# Substitutions in a minibinder against a PEP-CTERM protein

The target was the PEP-CTERM protein sorting domain-containing protein of Oxalicibacterium flavum.

Target sequence: MILAGVLAVSCVGAYAANYDVDLGSPSPNGTYSGVFGGTQSVAGAFEDTFTFTPAVSGWALGSLITTSLNAYDDIEFTSATLNGVPFSFGNQGGGQYGFTTVSFLEGPLVIKVFGIAGPALAVGSAMAAAYSGTLSISAVPEPETYAMMLAGLGVFGFMARRRRKNEEREKEGAEPAMA

Starting binder: DLENIRRRLRRIRRLTEITIWSVGNVLDYADDVGYDDPFVREFVDTALTQAKQIMEHNYRELKSIIKELQ

Structure prediction before any mutation:
Amino acid sequence: MILAGVLAVSCVGAYAANYDVDLGSPSPNGTYSGVFGGTQSVAGAFEDTFTFTPAVSGWALGSLITTSLNAYDDIEFTSATLNGVPFSFGNQGGGQYGFTTVSFLEGPLVIKVFGIAGPALAVGSAMAAAYSGTLSISAVPEPETYAMMLAGLGVFGFMARRRRKNEEREKEGAEPAMA
Amino acid sequence: DLENIRRRLRRIRRLTEITIWSVGNVLDYADDVGYDDPFVREFVDTALTQAKQIMEHNYRELKSIIKELQ
Repeated sequence: MILAGVLAVSCVGAYAANYDVDLGSPSPNGTYSGVFGGTQSVAGAFEDTFTFTPAVSGWALGSLITTSLNAYDDIEFTSATLNGVPFSFGNQGGGQYGFTTVSFLEGPLVIKVFGIAGPALAVGSAMAAAYSGTLSISAVPEPETYAMMLAGLGVFGFMARRRRKNEEREKEGAEPAMA
Repeated sequence: DLENIRRRLRRIRRLTEITIWSVGNVLDYADDVGYDDPFVREFVDTALTQAKQIMEHNYRELKSIIKELQ
């Protein structure tokens, strides 16, 4: 009965952090880019907000990545947005990779990241995990910008496939192939 | 200027090489996991969207180079 009164304790693991990220100076063709990230020290749900300066408008794309250090110091993304444009998430063997489509957005740019820190831990447990991401925005997108994004997807596909193959080989090594 | 044209053609080639390698890896992953997975469909769609942008650039550049050589 009084147990319900401490549900606020169960929700204490929900953290909200706000970050200001400076994209710095643009490339000669006006492309801004930057790296951002967050850290978590307590297991539970979190919401991180990243606000980017300067407030520029253009064709924008975002990415997010985390890699589990171990089963406990881990971050699971539940959703994320870049000015309301959703990230799509997939696994890459021991972590998650997220990305947006390329969309024309008006500044200021804001990324919101929702996740669970230490999903295998009791809410409130001490832990240590981090994630990172990238943001690019250009008023006139260069083909090299699209090529870098595509190459990132290619590396993810390559790495995710190798990790899956290694896991299958270890299981198949215990079960010899029979004709 | 031939050196200018040569430089632009090398850029097209480099962009094309990146596209071929990357799309190949995306498709290999998609074939391994299967298109039943909604993530796989989004992954392939996003990759093709980027590849399309690169190829449209390459096409415009090739058209421009051909005009300059006429």

All structures and binding outcomes here are predictions from modeled interfaces, not measurements.

## 1. Q50L

The takeaway for Q50L was that predicted binding improved. In the binder's second helix, Q50 had rested against target Y146 and M149. Leucine kept both and added V102 and L150, probably because these hydrophobic surroundings suited it better than a polar amide. The substitution was carried forward.

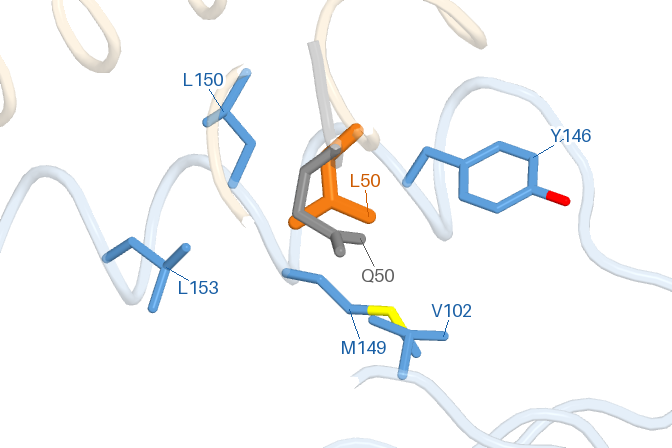
Q50L beside target V102, Y146, M149, L150 and L153, with the old side chain gray, the new one orange and target residues blue. Each close-up shows one of several predicted models, with close polar atoms joined by dashes; a bond that most other predictions lack is treated as absent in the text.

## 2. Y29P/F39L

Modeling indicated that Y29P/F39L greatly weakened the interface. Y29, in the first helix, had hydrogen-bonded to target Q92 and touched G157 and A160; F39, in the second, had covered target S88, F89, G90 and F99. The mutant could not be placed reliably on the target. Proline may have disrupted the helix, but both substitutions also removed an aromatic ring, and their effects could not be separated.

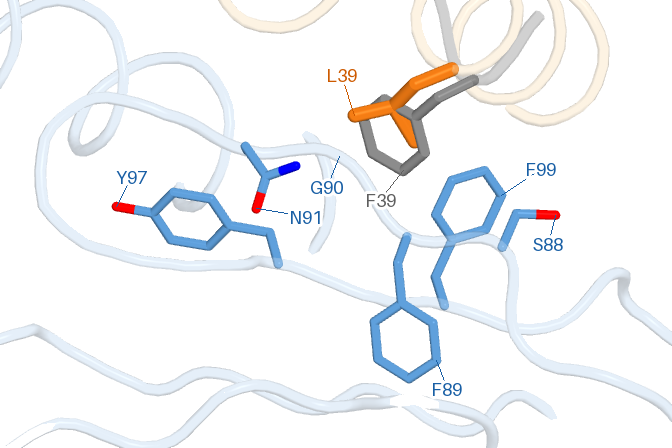
F39L laid onto the earlier design's pose, near target S88, F89, G90 and F99.

## 3. V23F/E42A

Carrying V23F/E42A, the binder was predicted to bind less well than the best design so far. V23 in the first helix had touched target L150, whereas phenylalanine found no consistent partner. In the second helix, alanine gave up the hydrogen bond from E42 to target S88, and binder F43 lost target G157. Either substitution could have been responsible.

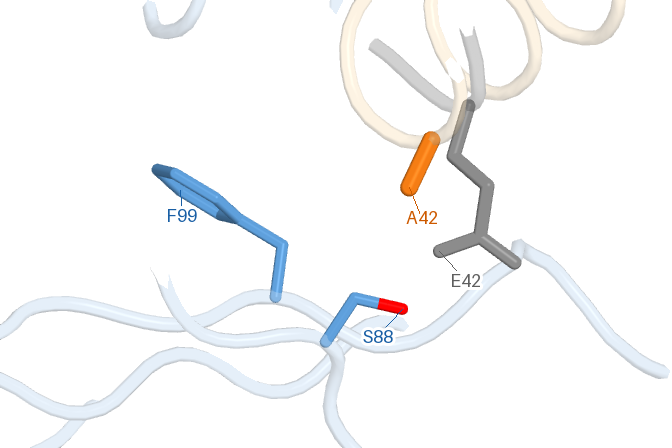
E42A beside target S88 and F99.

## 4. T46F

Mutant T46F showed a large loss of predicted affinity. The ring kept threonine's contacts with target F99 and L153 and reached L61. However, binder F39, F43 and L50 lost target S88, G157 and V102, respectively. The added bulk probably displaced its neighbors along the second helix.

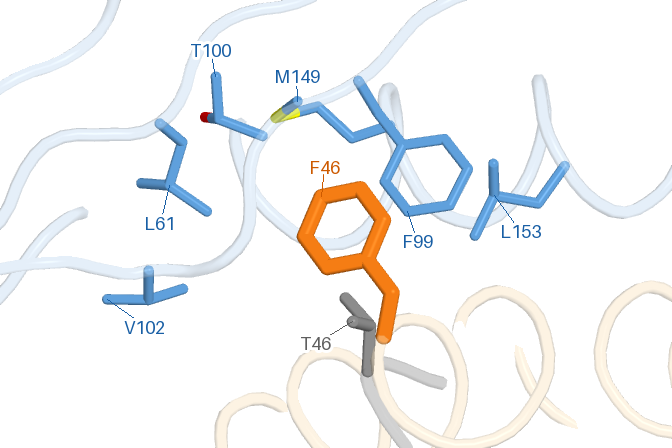
T46F among target L61, F99, T100, V102, M149 and L153.

## 5. I54E

In silico, I54E lowered affinity sharply. I54, farther along the second helix, had nestled against target Y146, A147 and L150, while glutamate touched only P143. A charged side chain was presumably a poor match for this nonpolar stretch of target helix.

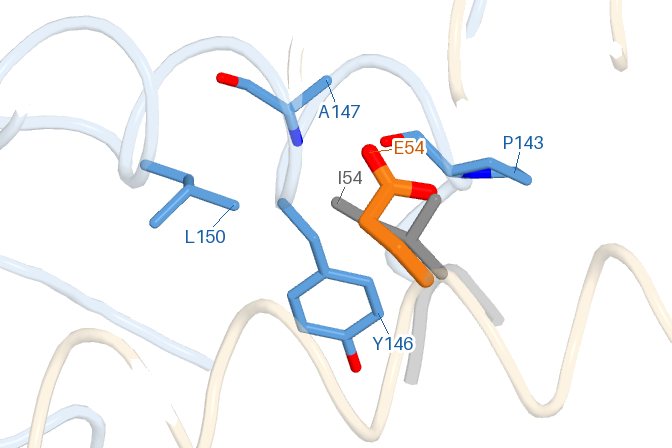
I54E near target P143, Y146, A147 and L150.

## 6. F43W

The call for F43W was that predicted binding went down. F43, in the second helix, had touched target F99, L153 and G157. Tryptophan kept the last two and gained F156 but lost F99, suggesting that the larger ring fitted poorly between the target's strand and helix.

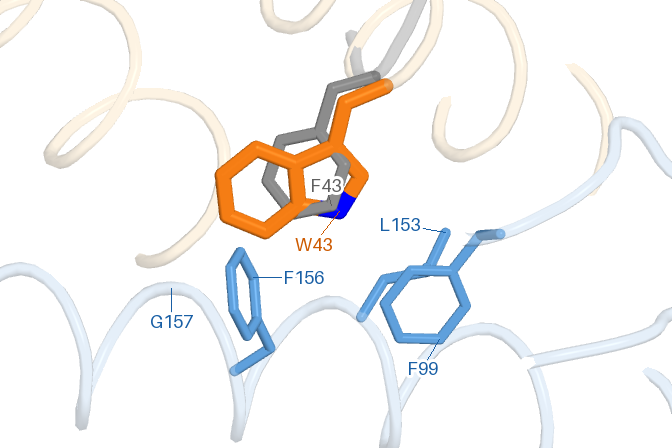
F43W among target F99, L153, F156 and G157.

## 7. V26I/I54F

For V26I/I54F, predicted binding deteriorated severely. In the first helix, I26 retained valine's contact with target L153 and added G154. F54 kept target A147 but traded Y146 and L150 for P143. Binder I18 and V23 also lost target A147 and L150, and binder D32 lost its salt bridge to target R161. Extra bulk at either position may have shifted the binder.

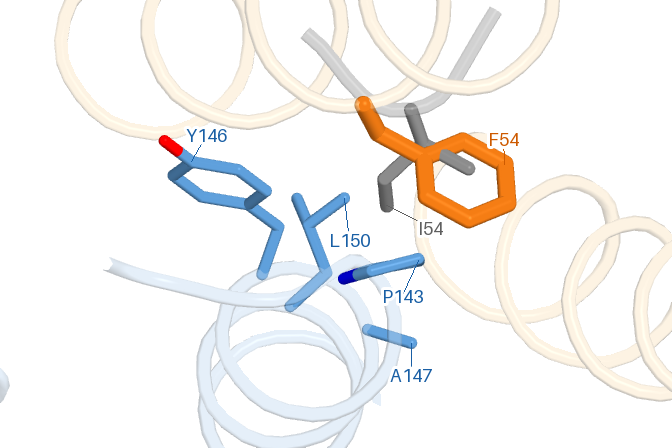
I54F near target P143, Y146, A147 and L150.

## 8. Q53L/I54V

According to the model, Q53L/I54V weakened the interface. Leucine touched target Y146, as Q53 had. The shorter V54 kept target Y146 and A147 but no longer reached L150, and binder D28 lost its salt bridge to target R161. Reduced packing at position 54 was a plausible cause, although neither substitution was tested alone.

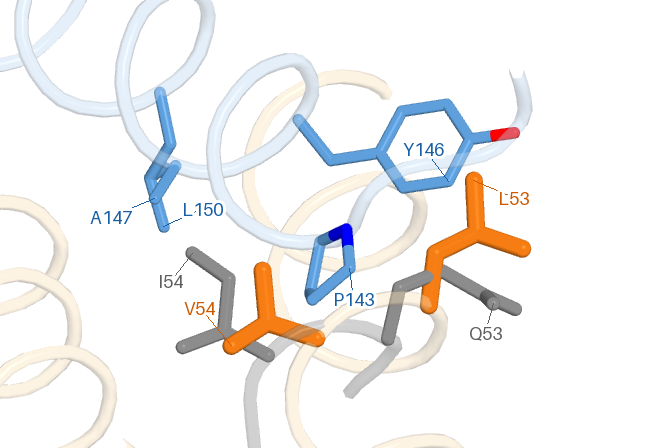
Q53L/I54V beside target P143, Y146, A147 and L150.

## 9. S22A/F39E

With S22A/F39E, the binder was predicted to be badly impaired relative to the best design so far. In the first helix, A22 touched target L150 just as serine had. E39, however, held none of phenylalanine's contacts with target S88, F89, G90 and F99. Binder R11 gained target P143, but F43 and L50 lost target F99 and V102. Replacing the ring with a charge was the likelier cause, though S22A could not be excluded.

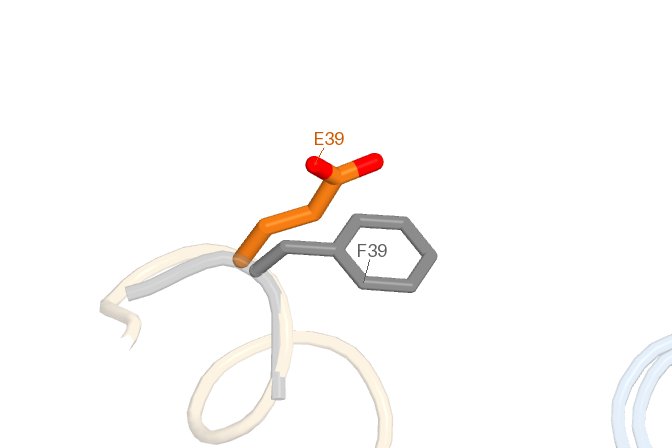
F39E with the old binder laid onto the new pose and no target residue close enough to be drawn.

## 10. F43L

Mutant F43L gained predicted affinity. Leucine preserved the contacts with target F99 and L153 and exchanged G157 for F156. Tryptophan had also reached F156, but at the expense of F99, so a smaller hydrophobic side chain seemed better able to fit between the two target rings. F43L joined Q50L in the best design so far.

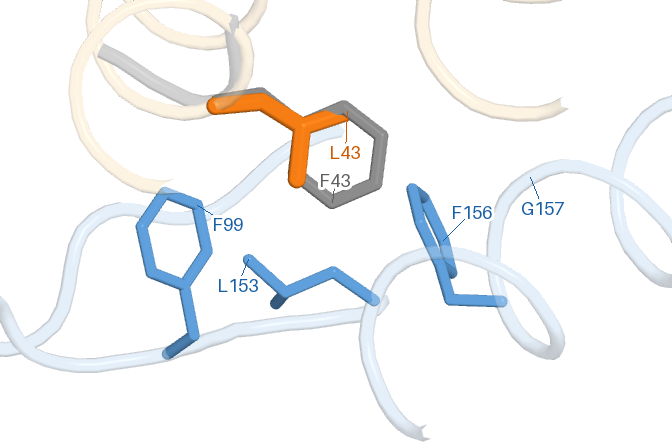
F43L among target F99, L153, F156 and G157.

## 11. Q53S

In silico, Q53S left affinity about the same. Serine, like glutamine, touched only target Y146, suggesting that a long side chain added little at this point on the second helix. Q53 was retained.

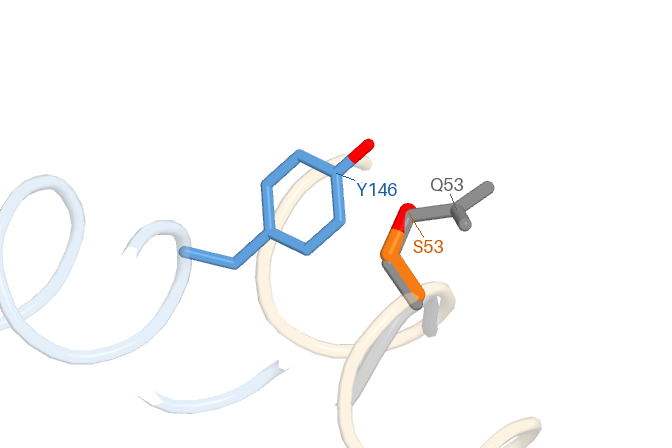
Q53S beside target Y146.

## 12. N25M/L50Y

The call for N25M/L50Y was a steep fall in predicted binding. In the first helix, M25 still touched target G154 and F158 but lacked asparagine's hydrogen bond to the G154 backbone. Y50 kept all of leucine's partners and added target L61 and L153, while binder V33 gained target R164. The extra contacts did not compensate, perhaps because of the missing hydrogen bond, crowding by tyrosine, or both.

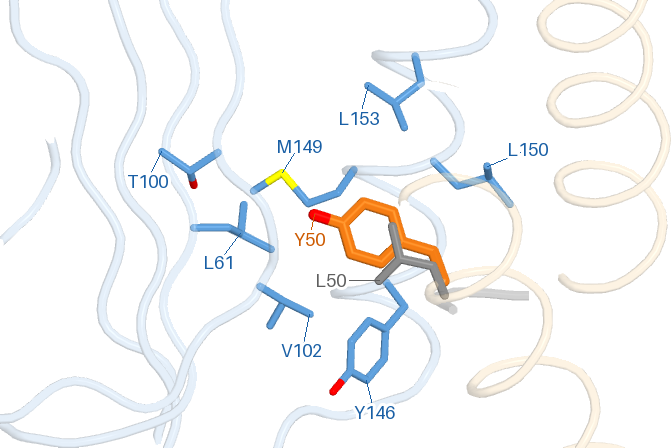
L50Y among target L61, V102, Y146, M149, L150 and L153.

## 13. F39V

The takeaway for F39V was a major deterioration in predicted binding. F39 had spanned target S88, F89, G90, F99 and F156, whereas valine reached only F89 and F99. Binder Y29 and L43 also lost target F156, and T46 lost target F99, although binder E42 formed a hydrogen bond to target S88. Hydrophobicity alone apparently could not replace the ring's broad surface.

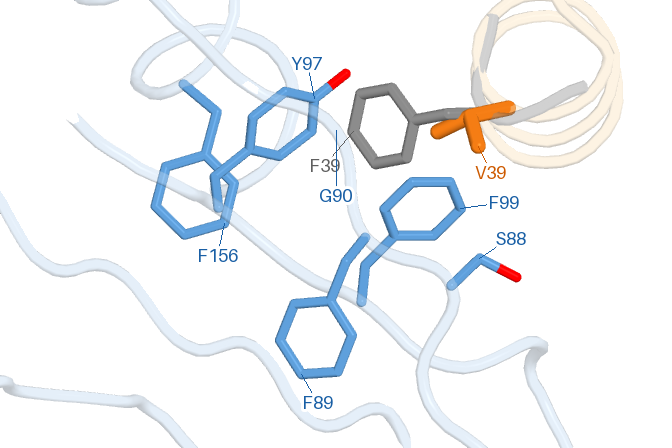
F39V near target S88, F89, G90, Y97, F99 and F156.

## 14. T19V

Modeling suggested that T19V left the interface essentially intact. Threonine and valine have similar branched shapes, and both rested on target L150 from the first helix. The hydroxyl therefore seemed to matter little, and T19 was retained.

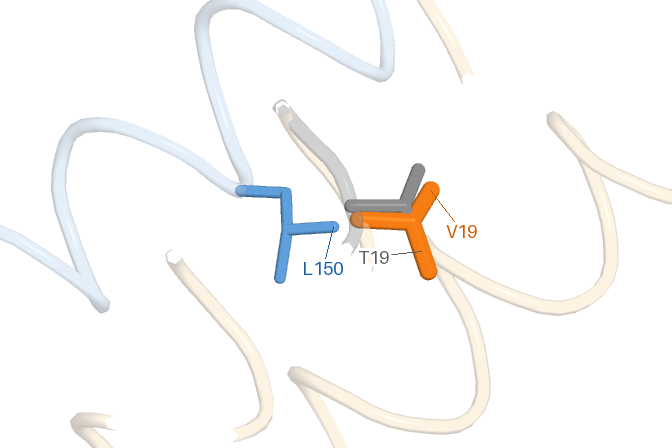
T19V beside target L150.

## 15. E42D/A47S

Carrying E42D/A47S, the binder was predicted to improve on the best design so far. E42 had lain against target S88 and F99; the shorter aspartate left F99 and hydrogen-bonded to S88. Also in the second helix, S47 only grazed target L150 and L153, as alanine had. The hydrogen bond may have helped, but neither substitution could be credited alone. Both were carried forward.

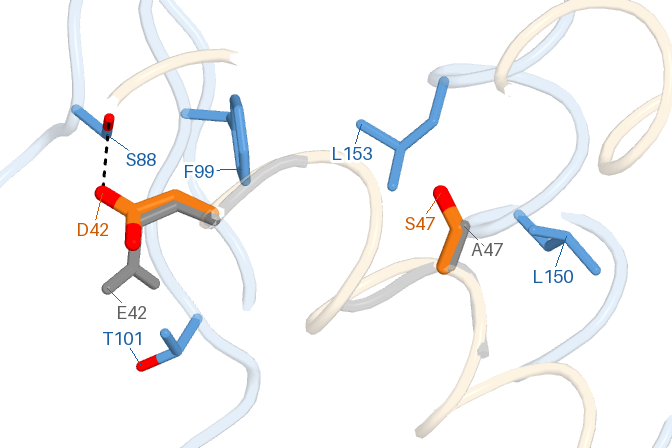
E42D/A47S near target S88, F99, T101, L150 and L153.

## 16. F39M

Mutant F39M suffered a large loss of predicted affinity. Methionine kept target S88, F89, G90 and F99 but missed Y97 and F156, which phenylalanine had touched. Binder D42 gained target F99 while T46 lost it. A flexible chain probably could not stand in for a flat ring among these aromatic residues.

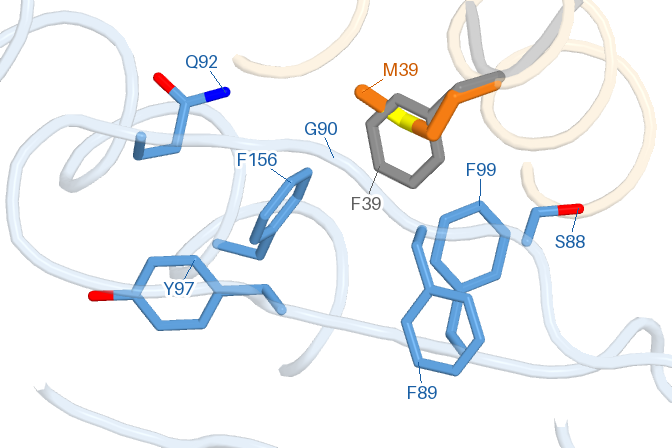
F39M among target S88, F89, G90, Y97, F99 and F156.

## What the target wants from a binder

The best design overall carried E42D/F43L/A47S/Q50L. It was predicted to bind far better than the starting binder, with a confidently modeled interface.

Final binder: DLENIRRRLRRIRRLTEITIWSVGNVLDYADDVGYDDPFVRDLVDTSLTLAKQIMEHNYRELKSIIKELQ

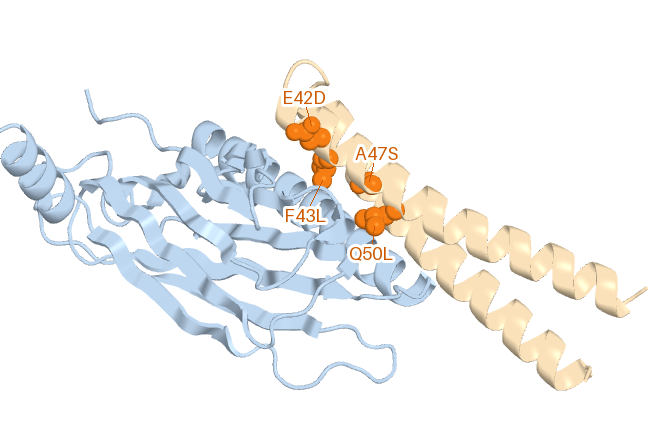
The whole final complex, with the target pale blue, the binder pale orange and side chains that differ from the start as orange spheres.

The predictions favored hydrophobic side chains of closely matched size along the binder's second helix. Position 39 called for phenylalanine against the target's strands and F156. Leucine was preferred at 43, among target F99, L153 and F156, and at 50, among target V102, Y146, M149 and L150. Compact threonine suited 46, and isoleucine suited 54, beside target Y146 and A147. Positions 19 and 53 tolerated valine and serine, respectively.

Polar contacts accompanied this core. Binder D42, favored together with S47, hydrogen-bonded to target S88, while binder N25 and Y29 bonded to the target's G154 backbone and Q92. Binder R11 formed a salt bridge with target E144, as did D28 and D32 with target R161. None of these was tested in isolation.

The predictions argued against losing the ring at 39, placing large aromatics at 43 or 46, and introducing a negative charge at 54. Proline at 29 and aromatics at 23, 50 or 54 were also suspect, though seen only in double mutants. Added contacts were a poor guide on their own, especially when neighboring residues lost theirs.